# A minibinder against a CdiI immunity protein domain

The binder covers a surface of helices and loops where aromatic and cysteine side chains lie among polar, often acidic, neighbours. This surface belongs to a CdiI immunity protein domain-containing protein from Morganellaceae. The 77-residue minibinder meets it mainly through a long loop and its second helix.

Target sequence: MAPIMRKNQLKQQKEKDQVADMNENIKLRLLENKDDLIEGTFCYSLFEESIFCPDLMTEFVEIAEFFLSYNNDLEIKQLLEWIISCVEQCFSSHHDENDYYHIKNYSIDIESKWENIWKPKLNYLLDIKGN

Starting binder sequence: MSEELRALRDAVLEFRARVAAALEGEPVPLAVGMMATEGDPPLVRRFRRIIRQAMDPNGLDRLYELLTEVLEEVEAA

Predicted starting complex, target first:
Amino acid sequence: MAPIMRKNQLKQQKEKDQVADMNENIKLRLLENKDDLIEGTFCYSLFEESIFCPDLMTEFVEIAEFFLSYNNDLEIKQLLEWIISCVEQCFSSHHDENDYYHIKNYSIDIESKWENIWKPKLNYLLDIKGN
Amino acid sequence: MSEELRALRDAVLEFRARVAAALEGEPVPLAVGMMATEGDPPLVRRFRRIIRQAMDPNGLDRLYELLTEVLEEVEAA
């Protein structure tokens, strides 16, 4: 029954290759935020256009959770730390009457969701160990 | 010195002063050096992008050194 053993090993290898390709594509999508000059990302919207887009933040967190559940990836964790730091600075400057930077679509609801939903999830993702 | 270089010098000086205050324990917001605002000349927008790319919350002393180097290069131009 050697063919069955070889077929199972080949199927296992194809599945590993497909998972690796999917993980690399997901990682590249997350890292588009690091460049922060790529339009349509959360970071570009907030840092270059002063617009906190809730849908883009939600999407980013969901994709990061999916990726980090299976991968203990230092580069993506560093991206999360950088994003948290930058967003915290954006809110801090928004509330400083002597600062030039303001979030154009600021609302208490957006900041509440950041503090109570998105930031806690991102911090949780920094602490998990993936496979 | 061109007007754009003068605007850059002023932005670097302002941000370095805020970083120095933060190093002394003052609760100063730092996003003004990192995030683009309306009216920023292209060179100032590029500066802000570089700073946020280099920002490390635990590395404000290194950020101060970077800003000093940038200021020296601006002043030498």

All structures and effects of substitutions described here are computed predictions, not measurements. Each candidate is made from the best design so far and compared with it.

## 1. Arg18→Lys/Thr37→Leu

Predicted affinity is lower. In the starting design, binder Thr37 rests against target Tyr100 and Tyr101, while binder Arg18 only grazes target Asn98. The candidate cannot be placed reliably on the target, and neither substitution can be blamed alone.

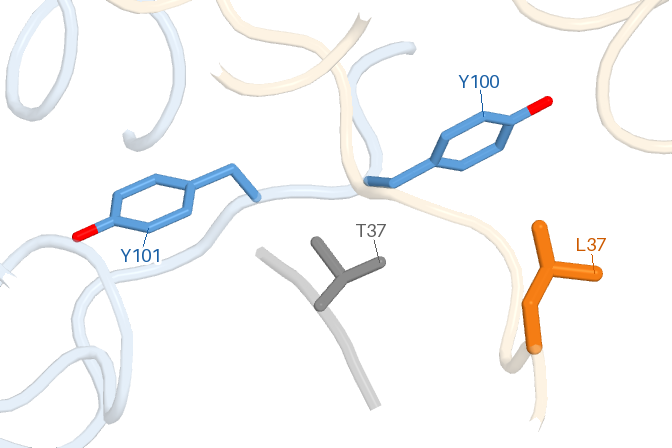
Thr37→Leu overlaid on the earlier pose near target Tyr100 and Tyr101, with the old side chain gray, the new one orange and target residues blue. In every panel, a dashed line is a polar contact in that particular model; the discussion ignores those that don't recur across predictions.

## 2. Ala31→Asn

The predicted effect is negative. Binder Ala31 lies against target Gln89, and with asparagine there no dependable complex emerges. A larger, polar side chain may be hard to accommodate where a methyl group sits.

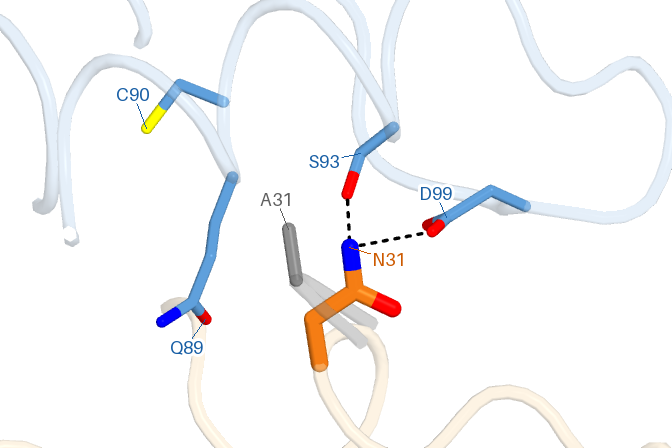
Ala31→Asn among target Gln89, Cys90, Ser93 and Asp99.

## 3. Pro29→Asn/Val32→Ser

Predicted affinity is higher, and both substitutions are carried forward. Binder Pro29 simply leans on target Asp96, whereas asparagine hydrogen-bonds to target Ser92, Asp96 and Asp99. Binder Ser32 keeps valine's contact with Asp99 but not that with target Tyr100. Polar groups plausibly suit this acidic patch, although the contributions of the two substitutions cannot be separated.

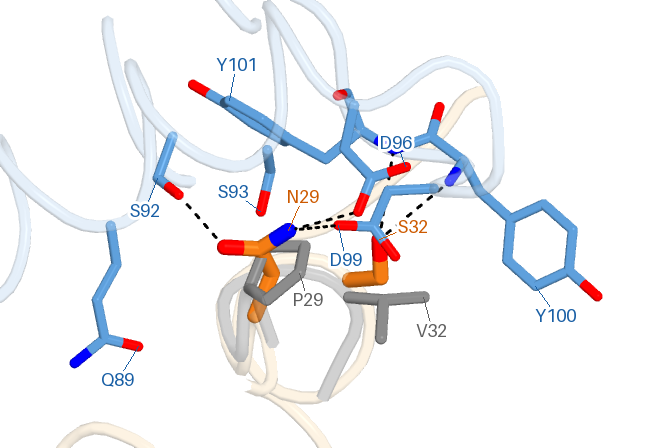
Pro29→Asn/Val32→Ser beside target Ser92, Asp96, Asp99 and Tyr100.

## 4. Thr37→Leu

On its own, this substitution makes predicted affinity much lower. Threonine contacts target Tyr100 and Tyr101, but the leucine candidate has no well-defined position. At this stage the interface may be too marginal to absorb a bulkier side chain beside those rings.

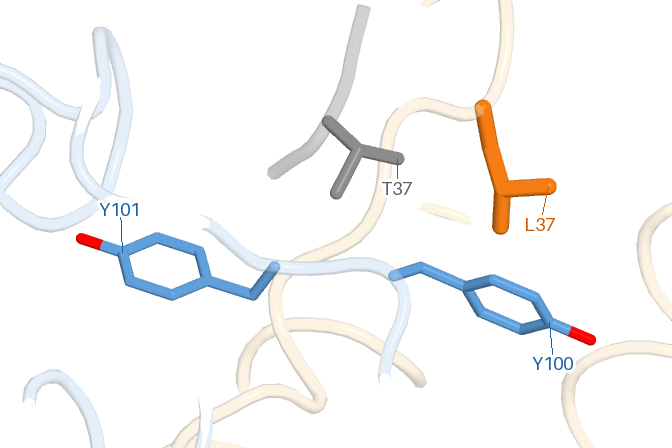
Thr37→Leu overlaid on the earlier pose, with target Tyr100 and Tyr101.

## 5. Met55→Tyr

The predicted effect is strongly positive, and Tyr55 joins the best design so far. Methionine has no consistent partner here, while tyrosine settles against target Ser85 and Cys86. Elsewhere, binder Leu30 gains packing and a backbone hydrogen bond with target Gln89, and binder Ala31 reaches target Tyr101. The broad, rigid ring probably covers the target helix better than a flexible chain does, and may help seat the long loop too.

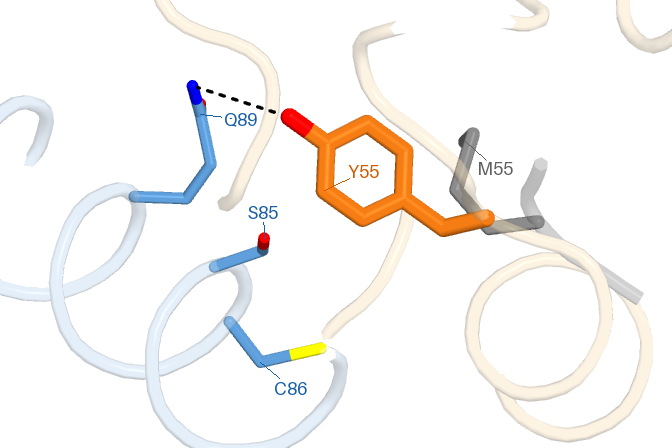
Met55→Tyr beside target Ser85, Cys86 and Gln89.

## 6. Arg48→Glu/Tyr55→Arg

Predicted affinity is far lower, and the complex is uncertain. The binder gives up the ring that covers target Ser85 and Cys86. Its Arg48, which only brushes target Tyr100, becomes a negative charge near an already acidic surface. Either change could be responsible.

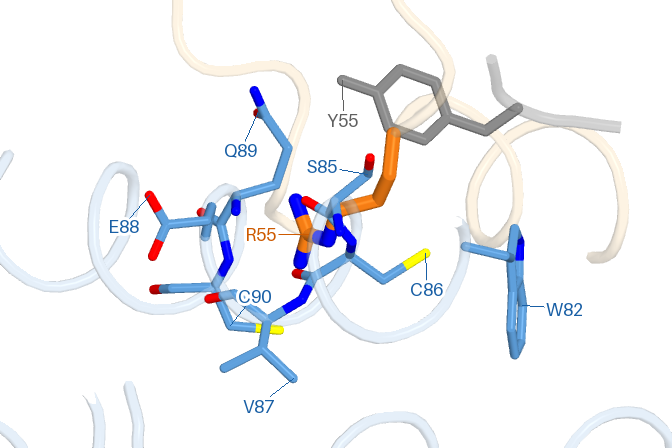
Tyr55→Arg overlaid on the earlier pose, near target Trp82, Ser85, Cys86 and Gln89.

## 7. Arg49→Met/Tyr55→Ser

This pair has a strongly negative predicted effect and yields no reliable arrangement. Binder Arg49 ordinarily lies along target Asp36 and Leu37; methionine keeps much of its length but no charge. Serine is probably too small to replace the binder's Tyr55 ring, though that loss is again not tested alone.

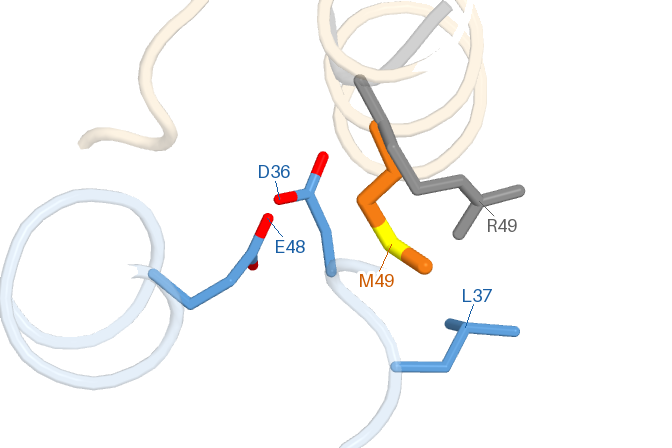
Arg49→Met with target Asp36, Leu37 and Glu48.

## 8. Ala31→Ile/Ser32→Val

Predicted affinity is much lower. Binder Ile31 reaches target Cys86 and Cys90 but lacks alanine's contact with target Tyr101, and its backbone hydrogen bond moves from target Ser93 to Gln89. Binder Val32 has no hydroxyl for serine's bonds to target Asp99 and the nearby backbone. Hydrogen bonds from binder Glu14 to target Tyr100 and from binder Asn29 to target Asp96 also disappear, suggesting that the loop shifts.

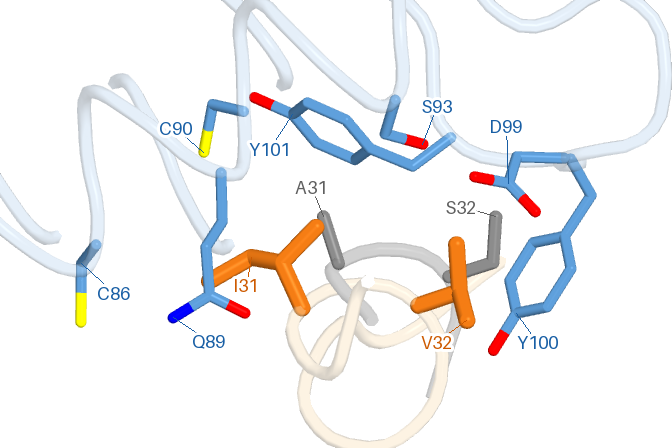
Ala31→Ile/Ser32→Val among target Cys86, Gln89, Cys90, Asp99 and Tyr100.

## 9. Ser32→Ile

Predicted affinity is essentially unchanged, so serine stays. Isoleucine packs against target Asp99 and Tyr100 without serine's hydrogen bonds. Binder Ala31 loses target Tyr101, but binder Asn29 gains a bond to Asp99 and binder Arg49 meets target Glu48. These changes appear to balance, so the hydroxyl seems dispensable.

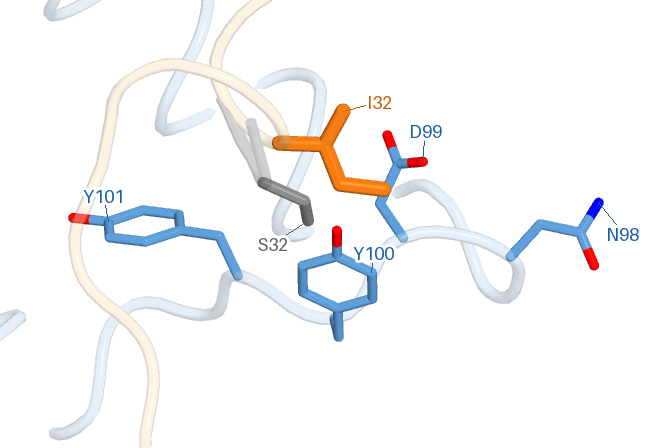
Ser32→Ile next to target Asn98, Asp99, Tyr100 and Tyr101.

## 10. Met35→Arg

The predicted effect is large and negative. Binder Met35 nestles among target Phe47, Cys86, Cys90 and Tyr101, and the arginine candidate finds no convincing placement. The likely cost is stripping water from a charged group to fit it into a largely nonpolar pocket.

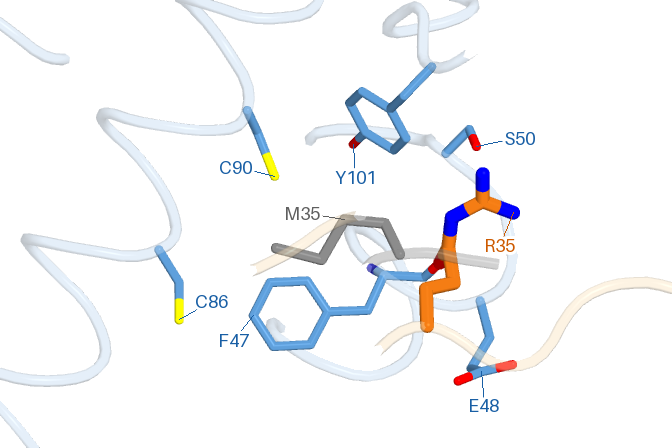
Met35→Arg among target Phe47, Cys86, Cys90 and Tyr101.

## 11. Ser32→Trp

With tryptophan, predicted affinity is lower. The indole touches target Tyr100, but serine's hydrogen bonds vanish. Binder Glu14, Asn29 and Ala31 also lose interactions with target Tyr100, Asp96 and Tyr101, respectively. Since isoleucine is tolerated, excess bulk is a likelier cause than the missing hydroxyl.

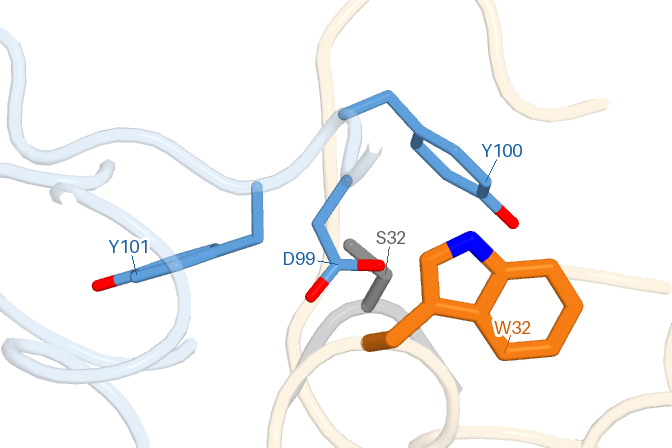
Ser32→Trp beside target Asp99, Tyr100 and Tyr101.

## 12. Met35→Trp/Gln53→Phe

Predicted affinity is far lower, with no trustworthy model of the complex. Tryptophan may be too wide and rigid for the pocket that methionine occupies. Phenylalanine, meanwhile, cannot make the hydrogen bond from binder Gln53 to the backbone of target Lys34. Both could contribute.

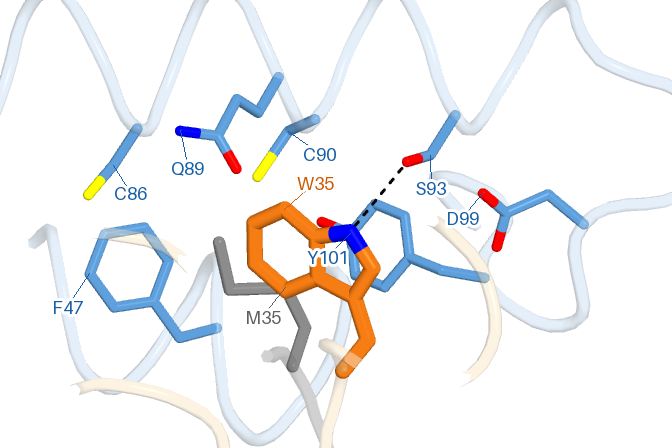
Met35→Trp with target Phe47, Cys86, Cys90 and Tyr101.

## 13. Leu30→Ser/Arg52→Tyr

The predicted effect is strongly negative, and the binder's placement is unresolved. Binder Arg52 lies against target Phe47 and Trp82 while forming a salt bridge with target Glu48, a double role that neutral tyrosine cannot fill. Serine also shortens binder residue 30, which rests on target Gln89, so the cause may be shared.

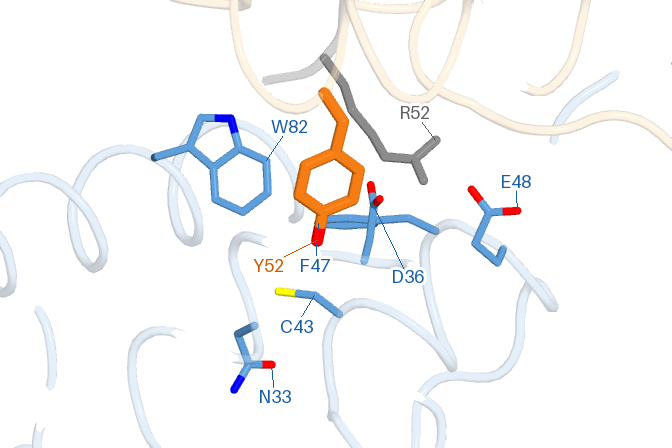
Arg52→Tyr overlaid on the earlier pose, near target Asp36, Phe47, Glu48 and Trp82.

## 14. Asn29→Pro/Ile50→Arg

Predicted affinity is higher, and this candidate becomes the best design so far. The restored proline trades asparagine's hydrogen bonds to target Ser92 and Asp96 for packing against target Ser93, Asp96 and Asp99. Binder residue 50 has no persistent target contact in either form. Proline may stiffen the loop, and arginine may complement the target's acidity from a distance, but the contacts do not settle the cause.

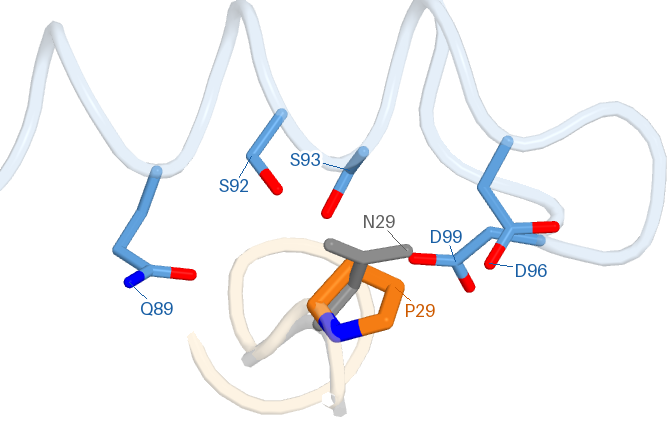
Asn29→Pro beside target Ser92, Ser93, Asp96 and Asp99.

## 15. Ala31→Phe/Met35→Val

Together these make predicted affinity much lower. Binder Phe31 takes over methionine's partners, target Phe47, Cys86, Cys90 and Tyr101, while the short Val35 reaches only Phe47. Binder Ala36 loses its backbone hydrogen bond with Phe47 and its contact with target Glu48, and binder Met34 leaves target Gln89. Filling the pocket from another position seems to pull the loop out of register.

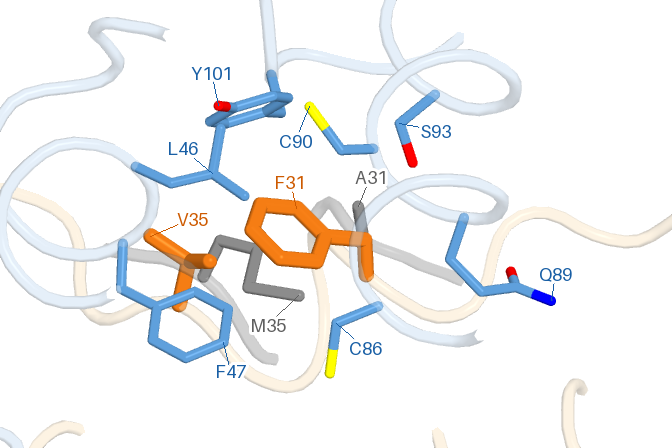
Ala31→Phe/Met35→Val among target Phe47, Cys86, Gln89, Cys90 and Tyr101.

## 16. Arg18→Lys/Thr37→Leu

This time the predicted effect is roughly neutral, and the pair is not retained. Binder Lys18 preserves the salt bridge that arginine now makes with target Asp99, and binder Leu37 keeps threonine's contacts with target Tyr100 and Tyr101. The contrast with candidates 1 and 4 suggests that a better-anchored interface tolerates changes that a marginal one cannot.

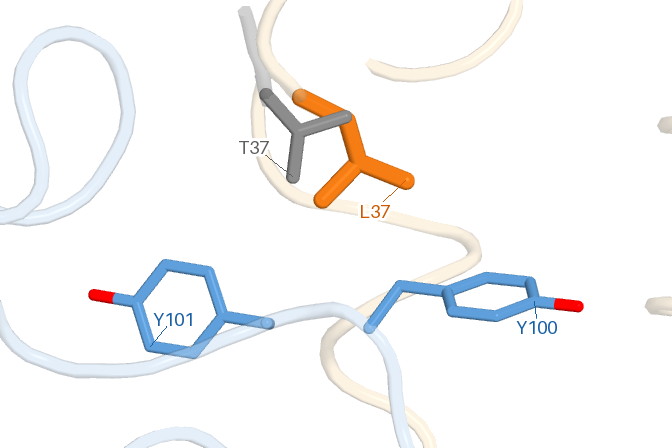
Thr37→Leu against target Tyr100 and Tyr101.

## 17. Ser32→Glu/Arg52→Ile

Predicted affinity is far lower, and no clear binding arrangement remains. Glutamate puts a negative charge where binder Ser32 hydrogen-bonds to target Asp99. Isoleucine cannot form the salt bridges from binder Arg52 to target Asp36 and Glu48. Both plausibly worsen the match of charges.

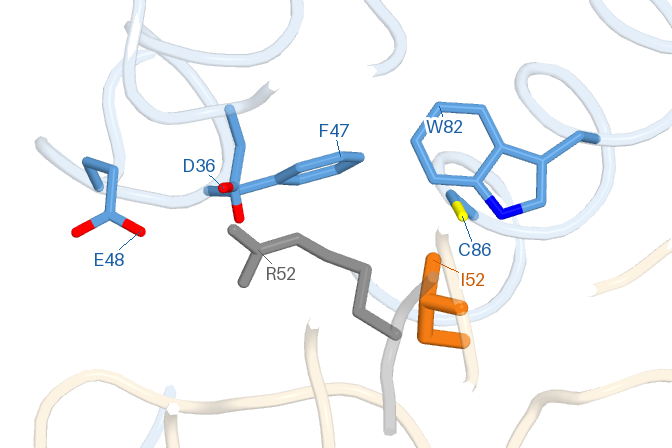
Arg52→Ile with target Asp36, Phe47, Glu48 and Trp82.

## 18. Arg18→Tyr/Arg48→Pro

The predicted effect is sharply negative, leaving the complex ill defined. The binder loses the side chains that form a salt bridge with target Asp99 and a hydrogen bond with target Tyr100. Proline, which lacks a backbone amide hydrogen, may also disrupt the binder's second helix.

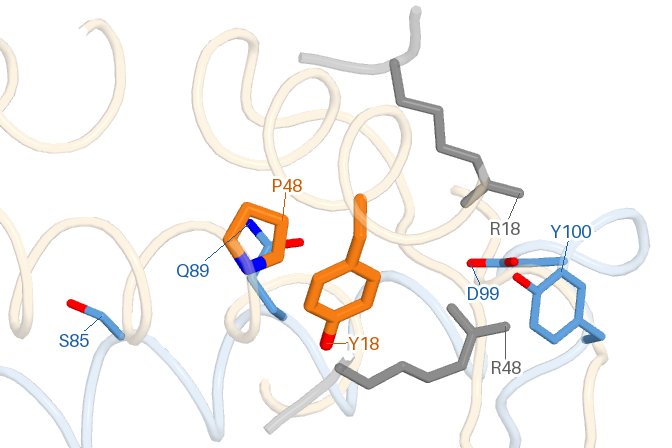
Arg18→Tyr/Arg48→Pro overlaid on the earlier pose, with target Ser85, Gln89, Asp99 and Tyr100.

## 19. Leu30→Ile/Arg48→Val

Predicted affinity is much lower. Binder Ile30 touches target Gln89 and Ser92 but lacks the backbone hydrogen bond to Gln89, and binder Val48 loses arginine's bond to target Tyr100. Binder Arg18 and Pro29 also part from target Asp99. Both new side chains branch close to the backbone, which may disturb the loop, the helix or both.

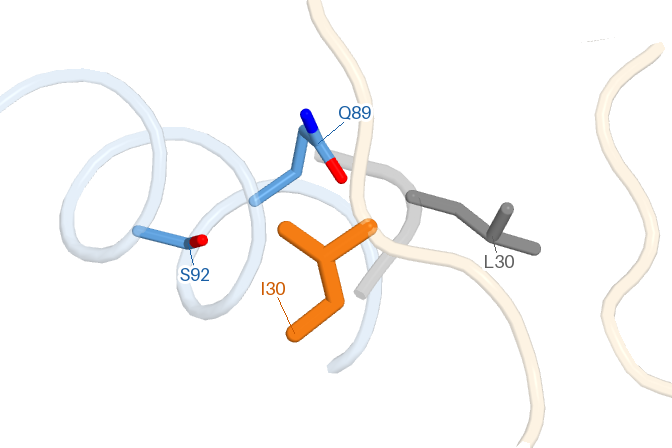
Leu30→Ile beside target Gln89 and Ser92, with the earlier binder overlaid on the new pose.

## The best design and what the target favors

Candidate 14 is the best overall. It differs from the start by Val32→Ser/Ile50→Arg/Met55→Tyr, and its predicted affinity is far higher, with a confidently modelled interface.

Final binder sequence: MSEELRALRDAVLEFRARVAAALEGEPVPLASGMMATEGDPPLVRRFRRRIRQAYDPNGLDRLYELLTEVLEEVEAA

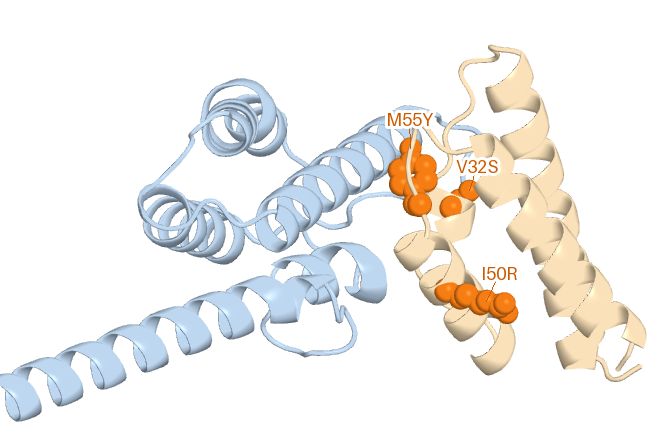
The final complex, with the target pale blue, the binder pale orange and side chains that differ from the start shown as orange spheres.

The predictions favor a binder loop that fits the target closely. Flexible, nonpolar Met35 occupies the pocket formed by target Phe47, Cys86, Cys90 and Tyr101, with small Ala31 nearby and the Ala36 backbone bonded to Phe47. Tyrosine at binder position 55 gives the clearest single gain, and in the final model it lies on target Ser85 and Gln89 and hydrogen-bonds to the latter.

Around this core, the favored design offers positive charges and hydrogen bonds: binder Arg52 to target Asp36 and Glu48, binder Arg18 to target Asp99, and binder Arg48 to target Tyr100. It also keeps Pro29 and Leu30 in its loop. Support for these positions is less direct, because each changes only alongside another. Binder position 32 accepts serine or isoleucine, and threonine is the safer choice at 37.

The predictions argue against charge in the methionine pocket, larger residues at binder position 31, tryptophan at 32, and combinations that remove Tyr55, Arg48 or Arg52. New packing appears to be a poor trade when it displaces the loop's backbone hydrogen bonds.